The target is ferrous iron transport protein A from the Terrabacteria group.

Target sequence: MTPGAEGASCVPPRPLSGLPAGRRGVIARIPLEDPAMAAELAALRLLPGEPVEVIEVMPLGGPVLVQTAGGVYALGRRLAGRIEVRGDP

Starting antibody Fv, with VH and VL each numbered sequentially: VH: EVQLVQSGAEVKKPGESLKISCQAFGYTFTEQVIEWIRQMPGQGLEWIGLILPGVSYINYNENFKGQATLSADKSSSTAYLQWSSLKASDTAMYFCARASGDAEEFNALDYWGQGTMVTVSS VL: DVVMTQTPLSLPVTPGEPASISCTSGQSVLFSGGDNLLHWYLQKPGQSPKLLIYKASNRASGVPDRFSGSGSGTDFTLKISRVEAEDVGVYFCSQTRRYPFTFGQGTKLEIK

Predicted structure:
């Protein structure tokens, strides 16, 4: 892993629910222990290796609005907390 | 070191089936997508589909639904491509490749298997 | 399907000269945030393809700086500033914006 153009990130993955609006990243992990849920996420293009952007974080525990290559989706905070993202701090 | 090792070349007759293996080393097999691509002689690359082995989520290229079947065995870290009822036109080099988990390389295919040549002739 | 069209299909080059390859997509491959989900691969003779450029303009690890990618939306270019003998092979562009993922036809770079 080399800084700069080599592309590898040393930053540990963090929950999607913890990212502020405007933050982009790459999905590192989805909840594999729940195959039906994982399949639903995968169908939205929330798969490991796929890009994601947080568009908006709704107040008062509301959903996280995310952009994927498949579209724009609202995810509940608990579900978003089970998706790990790697990317720029 | 990340490596994908495919099963060896096969010579088949029309109507026979095919099962190619792709064994993964050097990373957590269940957590990254494997994609399958074929290259017909002297031609470009065709995407067959992808699998997320941890939950067996699969997305097929519609052109190959009904012919191609993707699967994975988590205990051996091996992905499989099966092809039913081969035709001479299915003669191709078949590759498995890993979708990058690197935050900067995105969904690009960062590691490829060595390829499995399949020849279908009478 | 997003059709990826490469030109030229055959590219003979004298060593030390520049080379340029065009890739045009039938639909935009632009993702949110300005990232184009377009990648370039090099398949050297007798080898599997290897990642060369990701997200249109970013060199993969170990790729020499004589390789550069540019473009956005539907029109993309791969450039080699000075071709070396080791650059011989077939270059493919690929899009991952929409299923099914698709590849260009390939550009065969040869030393003349």
């Amino acid at each position: 892993m080399t800084p700069g153009a080599e592309g590898a990130s040393c930053v540990p993955p963090r929950p999607l629910s913890g990212l502020p609006a405007g933050r982009r990243g790459v999905i590192a992990r989805i909840p594999l222990e729940d195959p039906a849920m994982a399949a639903e996420l995968a169908a939205l293009r929330l798969l490991p290796g796929e890009p994601v952007e947080v568009i908006e974080v709704m107040p008062l525990g509301g959903p996280v609005l995310v952009q994927t290559a498949g579209g724009v989706y609202a995810l509940g905070r608990r579900l978003a907390g089970r998706i790990e993202v790697r990317g720029d701090p | 070191e990340v490596q994908l090792v495919q099963s060896g070349a096969e010579v088949k007759k029309p109507g026979e089936s095919l099962k190619i293996s792709c064994q993964a080393f050097g990373y957590t097999f269940t957590e990254q997508v494997i994609e399958w691509i074929r290259q017909m002689p002297g031609q470009g690359l065709e995407w067959i589909g992808l699998i997320l082995p941890g939950v067996s989520y699969i997305n097929y290229n519609e052109n190959f639904k009904g012919q191609a079947t993707l699967s994975a065995d988590k205990s051996s870290s091996t992905a499989y491509l099966q092809w039913s009822s081969l035709k001479a036109s299915d003669t191709a080099m078949y590759f498995c490749a890993r979708a990058s988990g690197d935050a900067e390389e995105f969904n690009a295919l960062d590691y490829w298997g060595q390829g499995t040549m399949v020849t279908v002739s009478s | 399907d997003v059709v990826m069209t490469q030109t030229p299909l055959s590219l003979p080059v004298t060593p030390g000269e520049p080379a340029s390859i065009s890739c045009t997509s039938g639909q935009s491959v632009l993702f949110s945030g300005g990232d184009n989900l377009l990648h370039w691969y090099l398949q050297k003779p007798g080898q599997s393809p290897k990642l060369l450029i990701y997200k249109a303009s970013n060199r993969a690890s170990g790729v020499p700086d004589r390789f550069s990618g540019s473009g956005s939306g539907t029109d993309f270019t791969l450039k080699i500033s000075r071709v070396e003998a080791e650059d011989v092979g077939v270059y493919f562009c690929s899009q991952t914006r929409r299923y099914p993922f698709t590849f260009g036809q390939g550009t065969k770079l040869e030393i003349k």

Every structure and binding outcome here is predicted by computation, and none is measured.

## Design 1: VL Y99L and F101L

Q: Would a variant carrying VL Y99L and F101L bind the target better or worse than the starting antibody?

A: Worse, according to the prediction. In the starting antibody, Tyr99 and Phe101 of CDR-L3 both lie against target Arg45. Leu99 still reaches that arginine, but Leu101 has no stable contact with the target. Aromatic rings offer a broad face to arginine's flat, charged end, which leucine may be unable to match, though this pair does not separate the two positions. The starting antibody remains the template, the best design so far and the base for the next mutation.

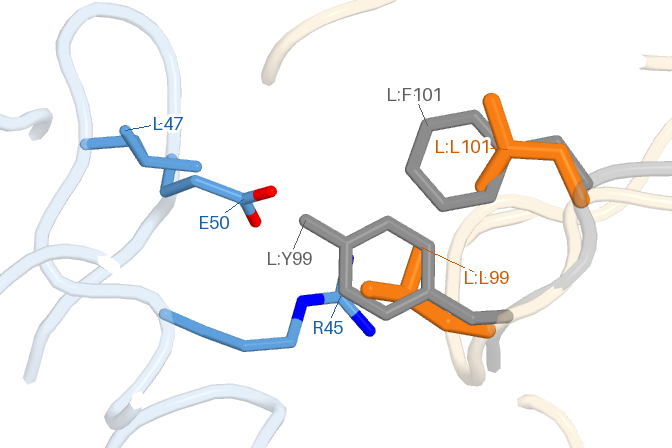
VL Y99L and F101L are shown with old side chains in gray, new ones in orange, and target Arg45, Leu47 and Glu50 in blue. Here and below, any dashes link polar atoms that lie close in one sampled model; the text counts only contacts that most of the models share.

## Design 2: VL Y99L

Q: What is the expected effect of VL Y99L alone on binding?

A: It is expected to diminish binding sharply. With leucine replacing the tyrosine that rests on target Arg45, the antibody can no longer be placed reliably on the target. This suggests that the tyrosine matters, but the contacts do not explain why the single mutation fares worse than the pair. The template keeps Tyr99.

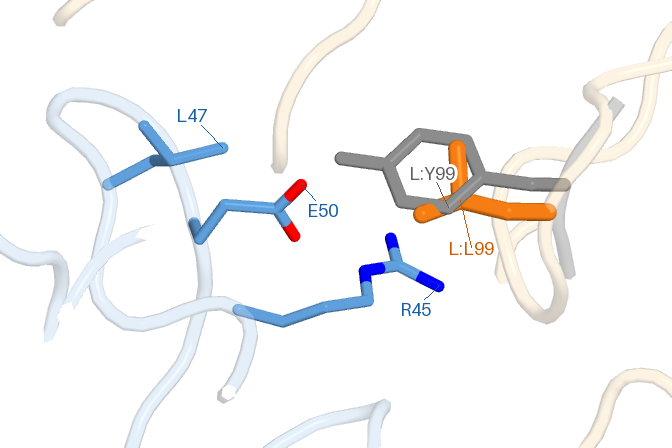
VL Y99L is shown with target Arg45, Leu47 and Glu50.

## Design 3: VL S32K

Q: Would ordering VL S32K give me a better binder than I have now?

A: No, the prediction is a roughly equivalent binder. Ser32 in CDR-L1 hydrogen-bonds to target Glu53. Lysine forms a salt bridge there instead and lies along target Glu53 and Gln67. The charge pair may only just repay the cost of ordering a flexible side chain and stripping water from it. The mutation is not kept.

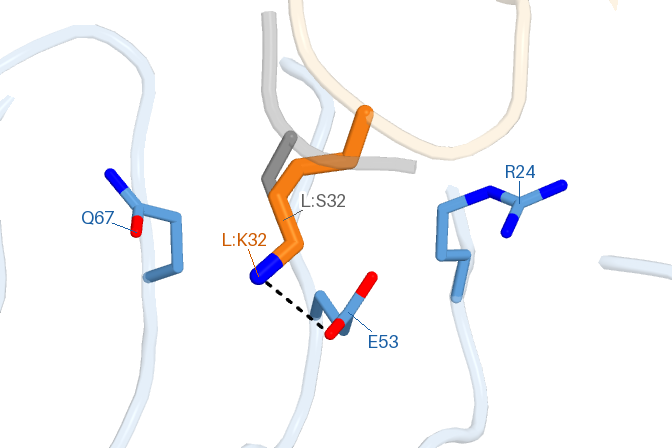
VL S32K is shown with target Arg24, Glu53 and Gln67.

## Design 4: VH G54L

Q: Does VH G54L favor or disfavor binding to the target?

A: It strongly disfavors predicted binding. Gly54 in CDR-H2 only grazes target Leu32, and the leucine variant yields no trustworthy complex from which to read new contacts. There may be too little room for a side chain, or the loop may need a backbone shape that glycine adopts easily. Gly54 stays.

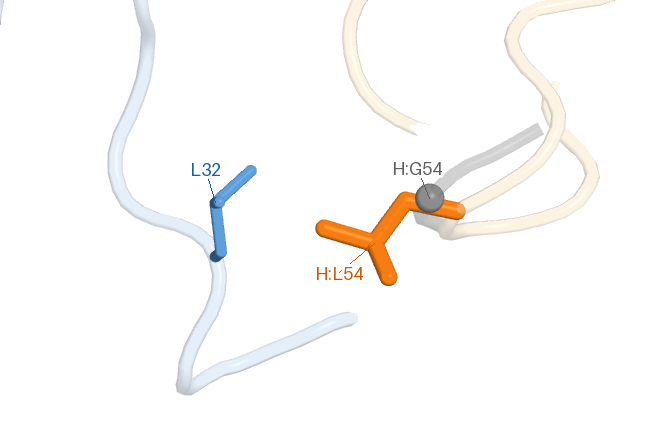
VH G54L is shown with target Leu32.

## Design 5: VL Y99Q

Q: Briefly, what does VL Y99Q do to binding?

A: It is predicted to impair it. Glutamine still lies against target Arg45, as tyrosine does, so touching the arginine is evidently not enough. Both a nonpolar and a polar replacement now fall short, which points to the value of the aromatic ring. The template is unchanged.

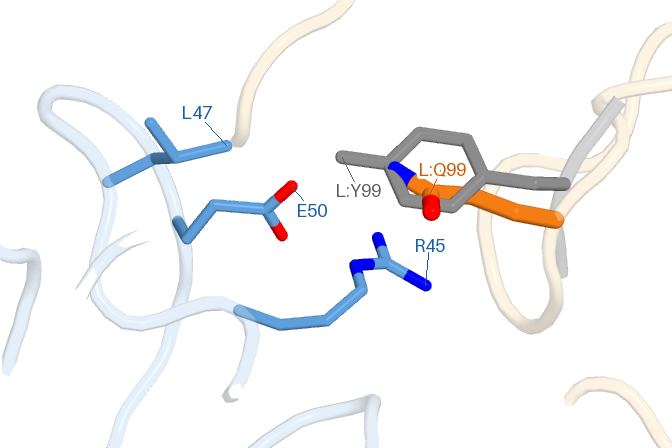
VL Y99Q is shown with target Arg45, Leu47 and Glu50.

## Design 6: VL S32W and Y99D

Q: Would a variant with VL S32W and Y99D bind better or worse than the template?

A: Far worse, the prediction says, and no dependable binding arrangement emerges. Tryptophan puts a bulky ring where serine hydrogen-bonds to target Glu53. Aspartate could in principle pair with target Arg45, but it lacks tyrosine's reach and flat surface. The loss fits the earlier results at VL position 99, although either mutation could be responsible. Neither is kept.

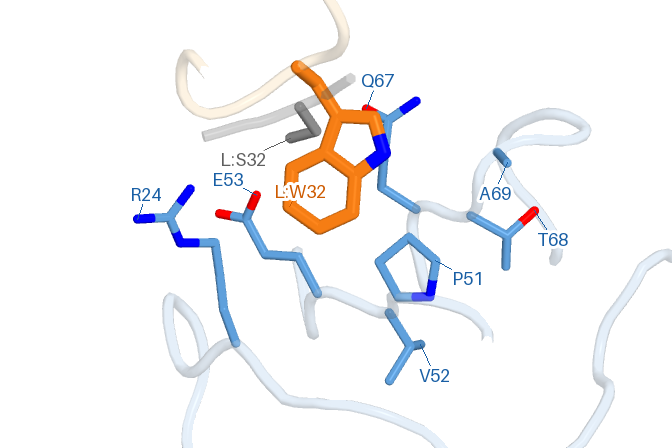
VL S32W is shown with target residues including Arg24, Pro51, Glu53 and Gln67.

## Design 7: VH V33I and A103P

Q: In short, what effect should VH V33I with A103P have on binding?

A: They are expected to diminish it greatly. In the template, Val33 of CDR-H1 meets target Leu47, and Ala103 of CDR-H3 sits against target Arg86. The variant's placement is too uncertain to show what becomes of either contact. Isoleucine might crowd a snug site, or proline might bend the loop unfavorably, and the pair cannot distinguish these possibilities. Both mutations are dropped.

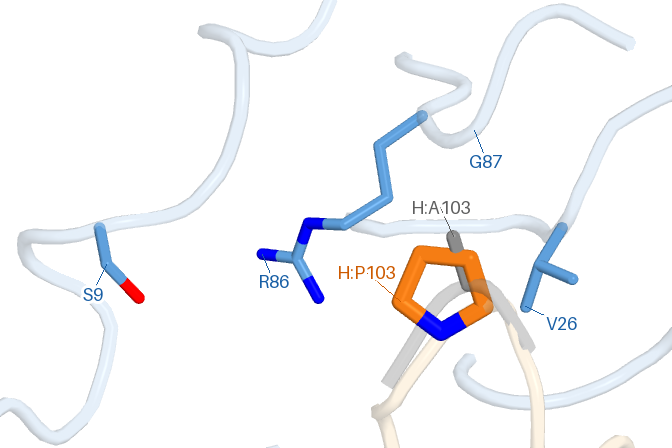
VH A103P is shown with target Ser9, Val26, Arg86 and Gly87.

## Design 8: VH Y57D and VL L37F

Q: Would I get a better binder by ordering VH Y57D with VL L37F?

A: No, a much worse one is predicted. VH Tyr57 in CDR-H2 covers the target's helical Ala39, Ala42 and Ala43, along with Leu47, while VL Leu37 in CDR-L1 touches target Pro51. The variant has no convincing modelled fit. A small, charged aspartate seems a poor partner for that nonpolar helix face, but the larger phenylalanine could also contribute. The template stands.

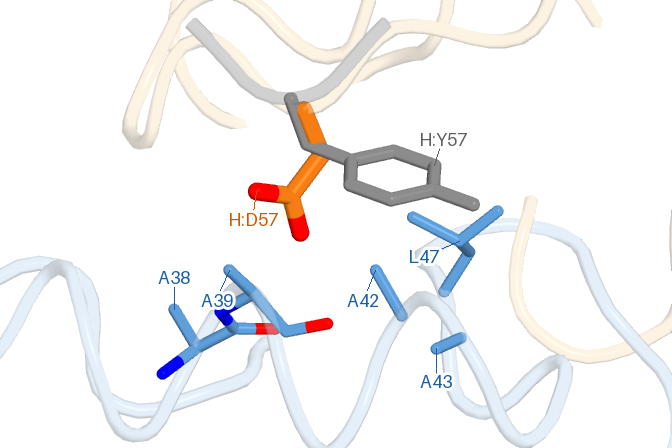
VH Y57D, with the variant laid onto the template's pose, is shown with target Ala38, Ala39, Ala42, Ala43 and Leu47.

## Design 9: VL S61D

Q: Is VL S61D favorable or unfavorable for binding?

A: Neither, as predicted binding stays about the same. Position 61 in CDR-L2 makes no lasting contact with the target as either serine or aspartate, so the added charge probably has little to act on. The template keeps serine.

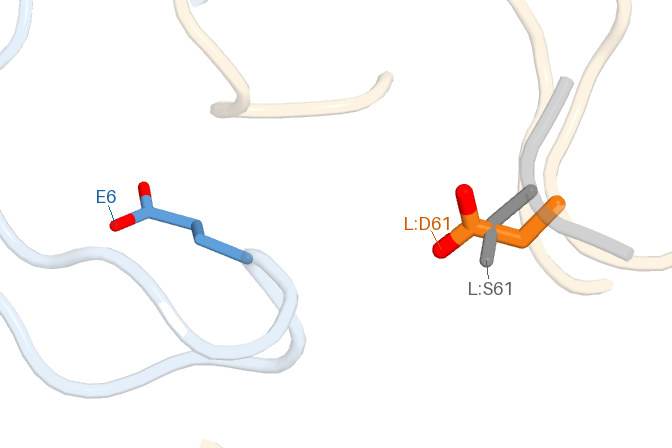
VL S61D is shown with target Glu6.

## Design 10: VH V55E

Q: How does VH V55E affect binding?

A: It severely impairs predicted binding. Val55 in CDR-H2 nestles against target Leu32, Pro35 and Ala38, whereas the glutamate variant cannot be positioned with confidence. None of those target side chains can offset a negative charge, so burying one there is likely to be costly. The mutation is discarded.

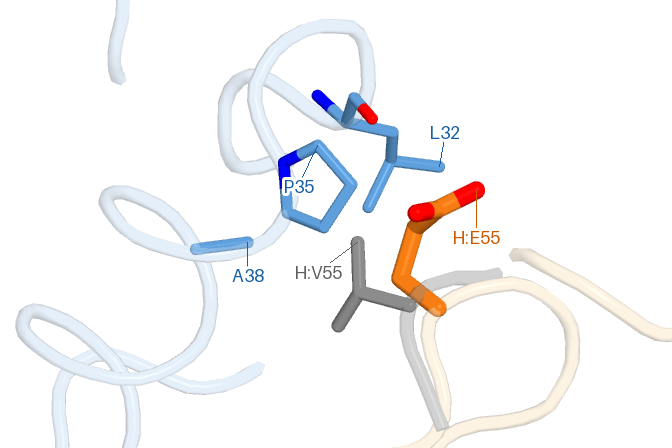
VH V55E is shown with target Leu32, Pro35 and Ala38.

## Design 11: VH A99T

Q: Would the VH A99T variant bind better or worse than the template?

A: Better, by prediction. Ala99, at the start of CDR-H3, has no consistent contact with the target, while threonine just brushes target Pro48 and Gly49. Such light contact hardly explains the gain alone. The larger, branched side chain may fill a small gap or steady the loop. A99T becomes part of the template.

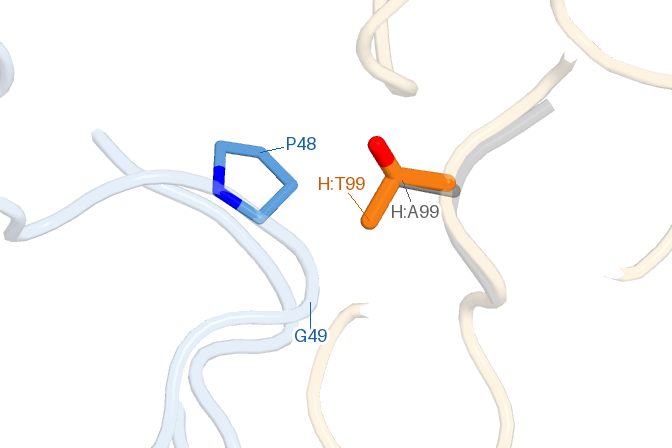
VH A99T is shown with target Pro48 and Gly49.

## Design 12: VH F106M and VL S32R

Q: What is the expected effect of adding VH F106M and VL S32R?

A: Together they are expected to enhance binding. VH Met106 in CDR-H3 touches target Val26 and Pro51, just as phenylalanine does. In the current template, VL Ser32 hydrogen-bonds to target Glu53 and, through its backbone, to target Arg24. VL Arg32 instead forms a salt bridge with Glu53 and rests against both it and target Gln67.

Flexible methionine may fit its nonpolar patch better, or arginine may engage the glutamate especially well. Lysine makes similar contacts in design 3 without a gain, so the salt bridge alone is a doubtful explanation. Neither mutation can be credited separately, and both join the template.

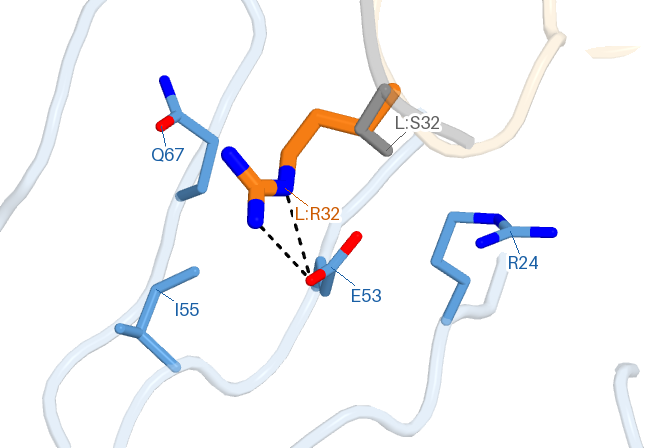
VL S32R is shown with target Arg24, Glu53, Ile55 and Gln67.

## Design 13: VL R98L

Q: Would ordering VL R98L improve on the binder I have now?

A: No, it is predicted to be about equivalent. Arginine and leucine at this CDR-L3 position both only skim target Arg45, so removing a nearby like charge may count for little. Elsewhere, the backbone of VH Gly101 loses its hydrogen bond to target Arg86, which could mask a small benefit. The template retains VL Arg98.

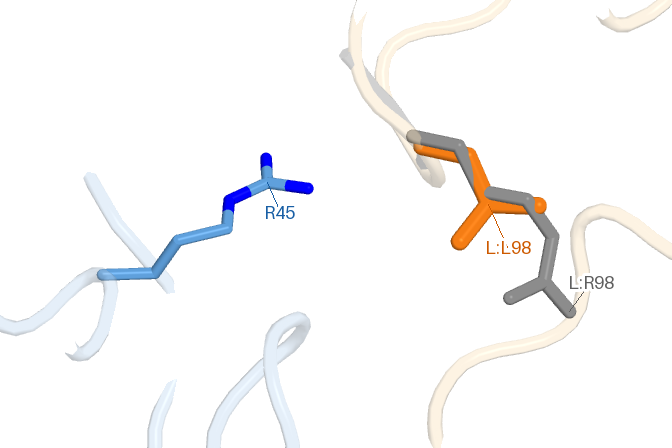
VL R98L is shown with target Arg45.

## Design 14: VH A103L and VL G33D

Q: Does combining VH A103L with VL G33D favor or disfavor binding?

A: It heavily disfavors computed binding. VH Ala103 touches target Arg86, and leucine extends that contact to target Val26 and Gly87. VL Gly33 in CDR-L1 scarcely reaches target Arg24, whereas aspartate makes a backbone hydrogen bond to it. These added contacts do not explain the loss. One or both loops may be strained by a larger residue, and neither mutation goes forward.

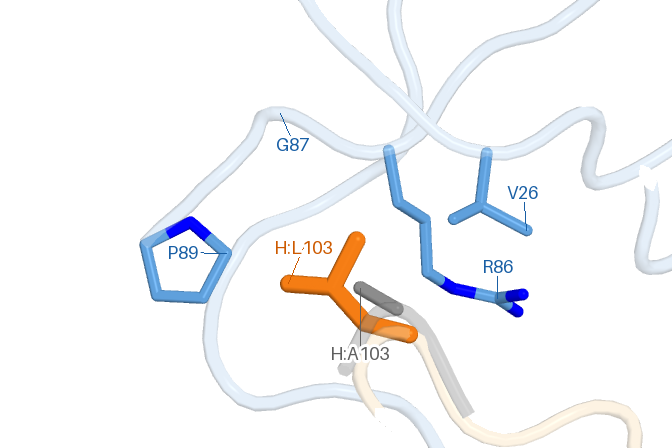
VH A103L is shown with target Val26, Arg86, Gly87 and Pro89.

## Design 15: VH V55I

Q: Briefly, what does VH V55I mean for binding?

A: It is predicted to improve it. Isoleucine keeps valine's contacts with target Leu32, Pro35 and Ala38, and also reaches target Ala39. Taken with the glutamate result, this suggests a patch that suits a nonpolar side chain and has room for one more carbon. V55I joins the template.

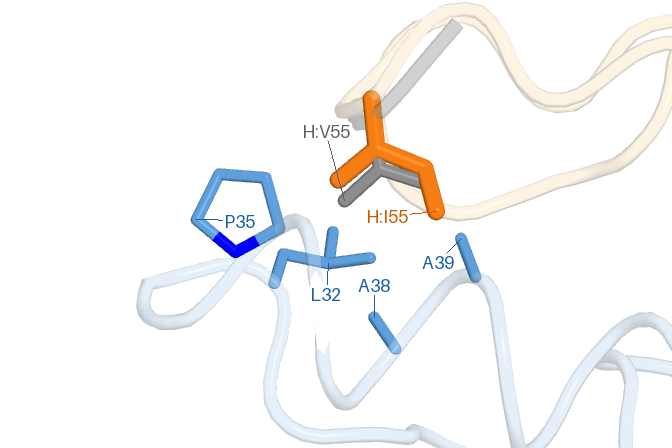
VH V55I is shown with target Leu32, Pro35, Ala38 and Ala39.

## The resulting antibody

The best design overall is design 15, which carries VH V55I, A99T and F106M with VL S32R. It is predicted to bind far better than the starting antibody, and its interface is modelled with confidence.

Final sequence: VH: EVQLVQSGAEVKKPGESLKISCQAFGYTFTEQVIEWIRQMPGQGLEWIGLILPGISYINYNENFKGQATLSADKSSSTAYLQWSSLKASDTAMYFCARTSGDAEEMNALDYWGQGTMVTVSS VL: DVVMTQTPLSLPVTPGEPASISCTSGQSVLFRGGDNLLHWYLQKPGQSPKLLIYKASNRASGVPDRFSGSGSGTDFTLKISRVEAEDVGVYFCSQTRRYPFTFGQGTKLEIK

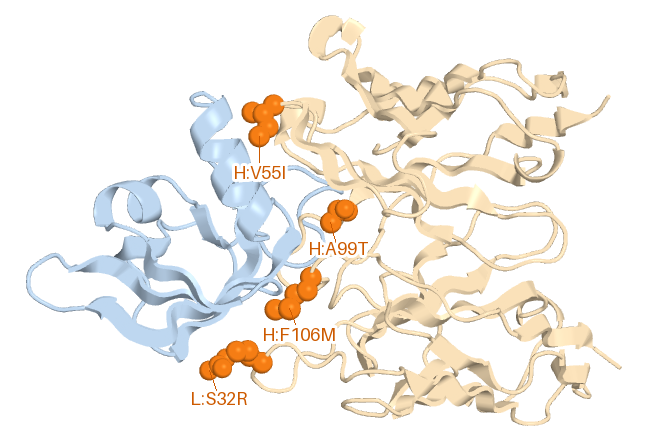
The final complex is shown with the target in pale blue, the antibody in pale orange, and side chains that differ from the start as orange spheres.

## What this target wants

The predictions favor nonpolar side chains from CDR-H2 against the target's helix and nearby loops. VH Ile55 suits the patch around target Leu32 and Ala38, VH Tyr57 covers the helical alanines, and VH Val33 and Leu52 meet target Leu47. Around target Pro51, the nonpolar partners are VH Met106 and VL Phe31 and Leu37. Threonine is preferred to alanine at VH position 99, despite its faint contact.

At target Arg45, the predictions favor keeping the aromatic VL Tyr99, accompanied by VL Phe101 and backbone hydrogen bonds from VL Thr96 and Arg97. Salt bridges join VH Glu31 to target Arg29, VL Asp35 to target Arg24, and VL Arg32 to target Glu53, while VH Asn107 hydrogen-bonds to target Gly49 and Glu50. Many of these positions are never varied, and VL Arg32 and VH Met106 are supported only as a pair.

The predictions argue against replacing VL Tyr99 with a nonaromatic residue, putting a negative charge at VH position 55, or adding bulk at VH Gly54. Changes at VH Tyr57 and Ala103 also call for caution, as do their partner mutations, since those losses come only from pairs. Extra contacts alone do not ensure better predicted binding, and the two gains traceable to single mutations both come from modestly enlarging a small, uncharged side chain.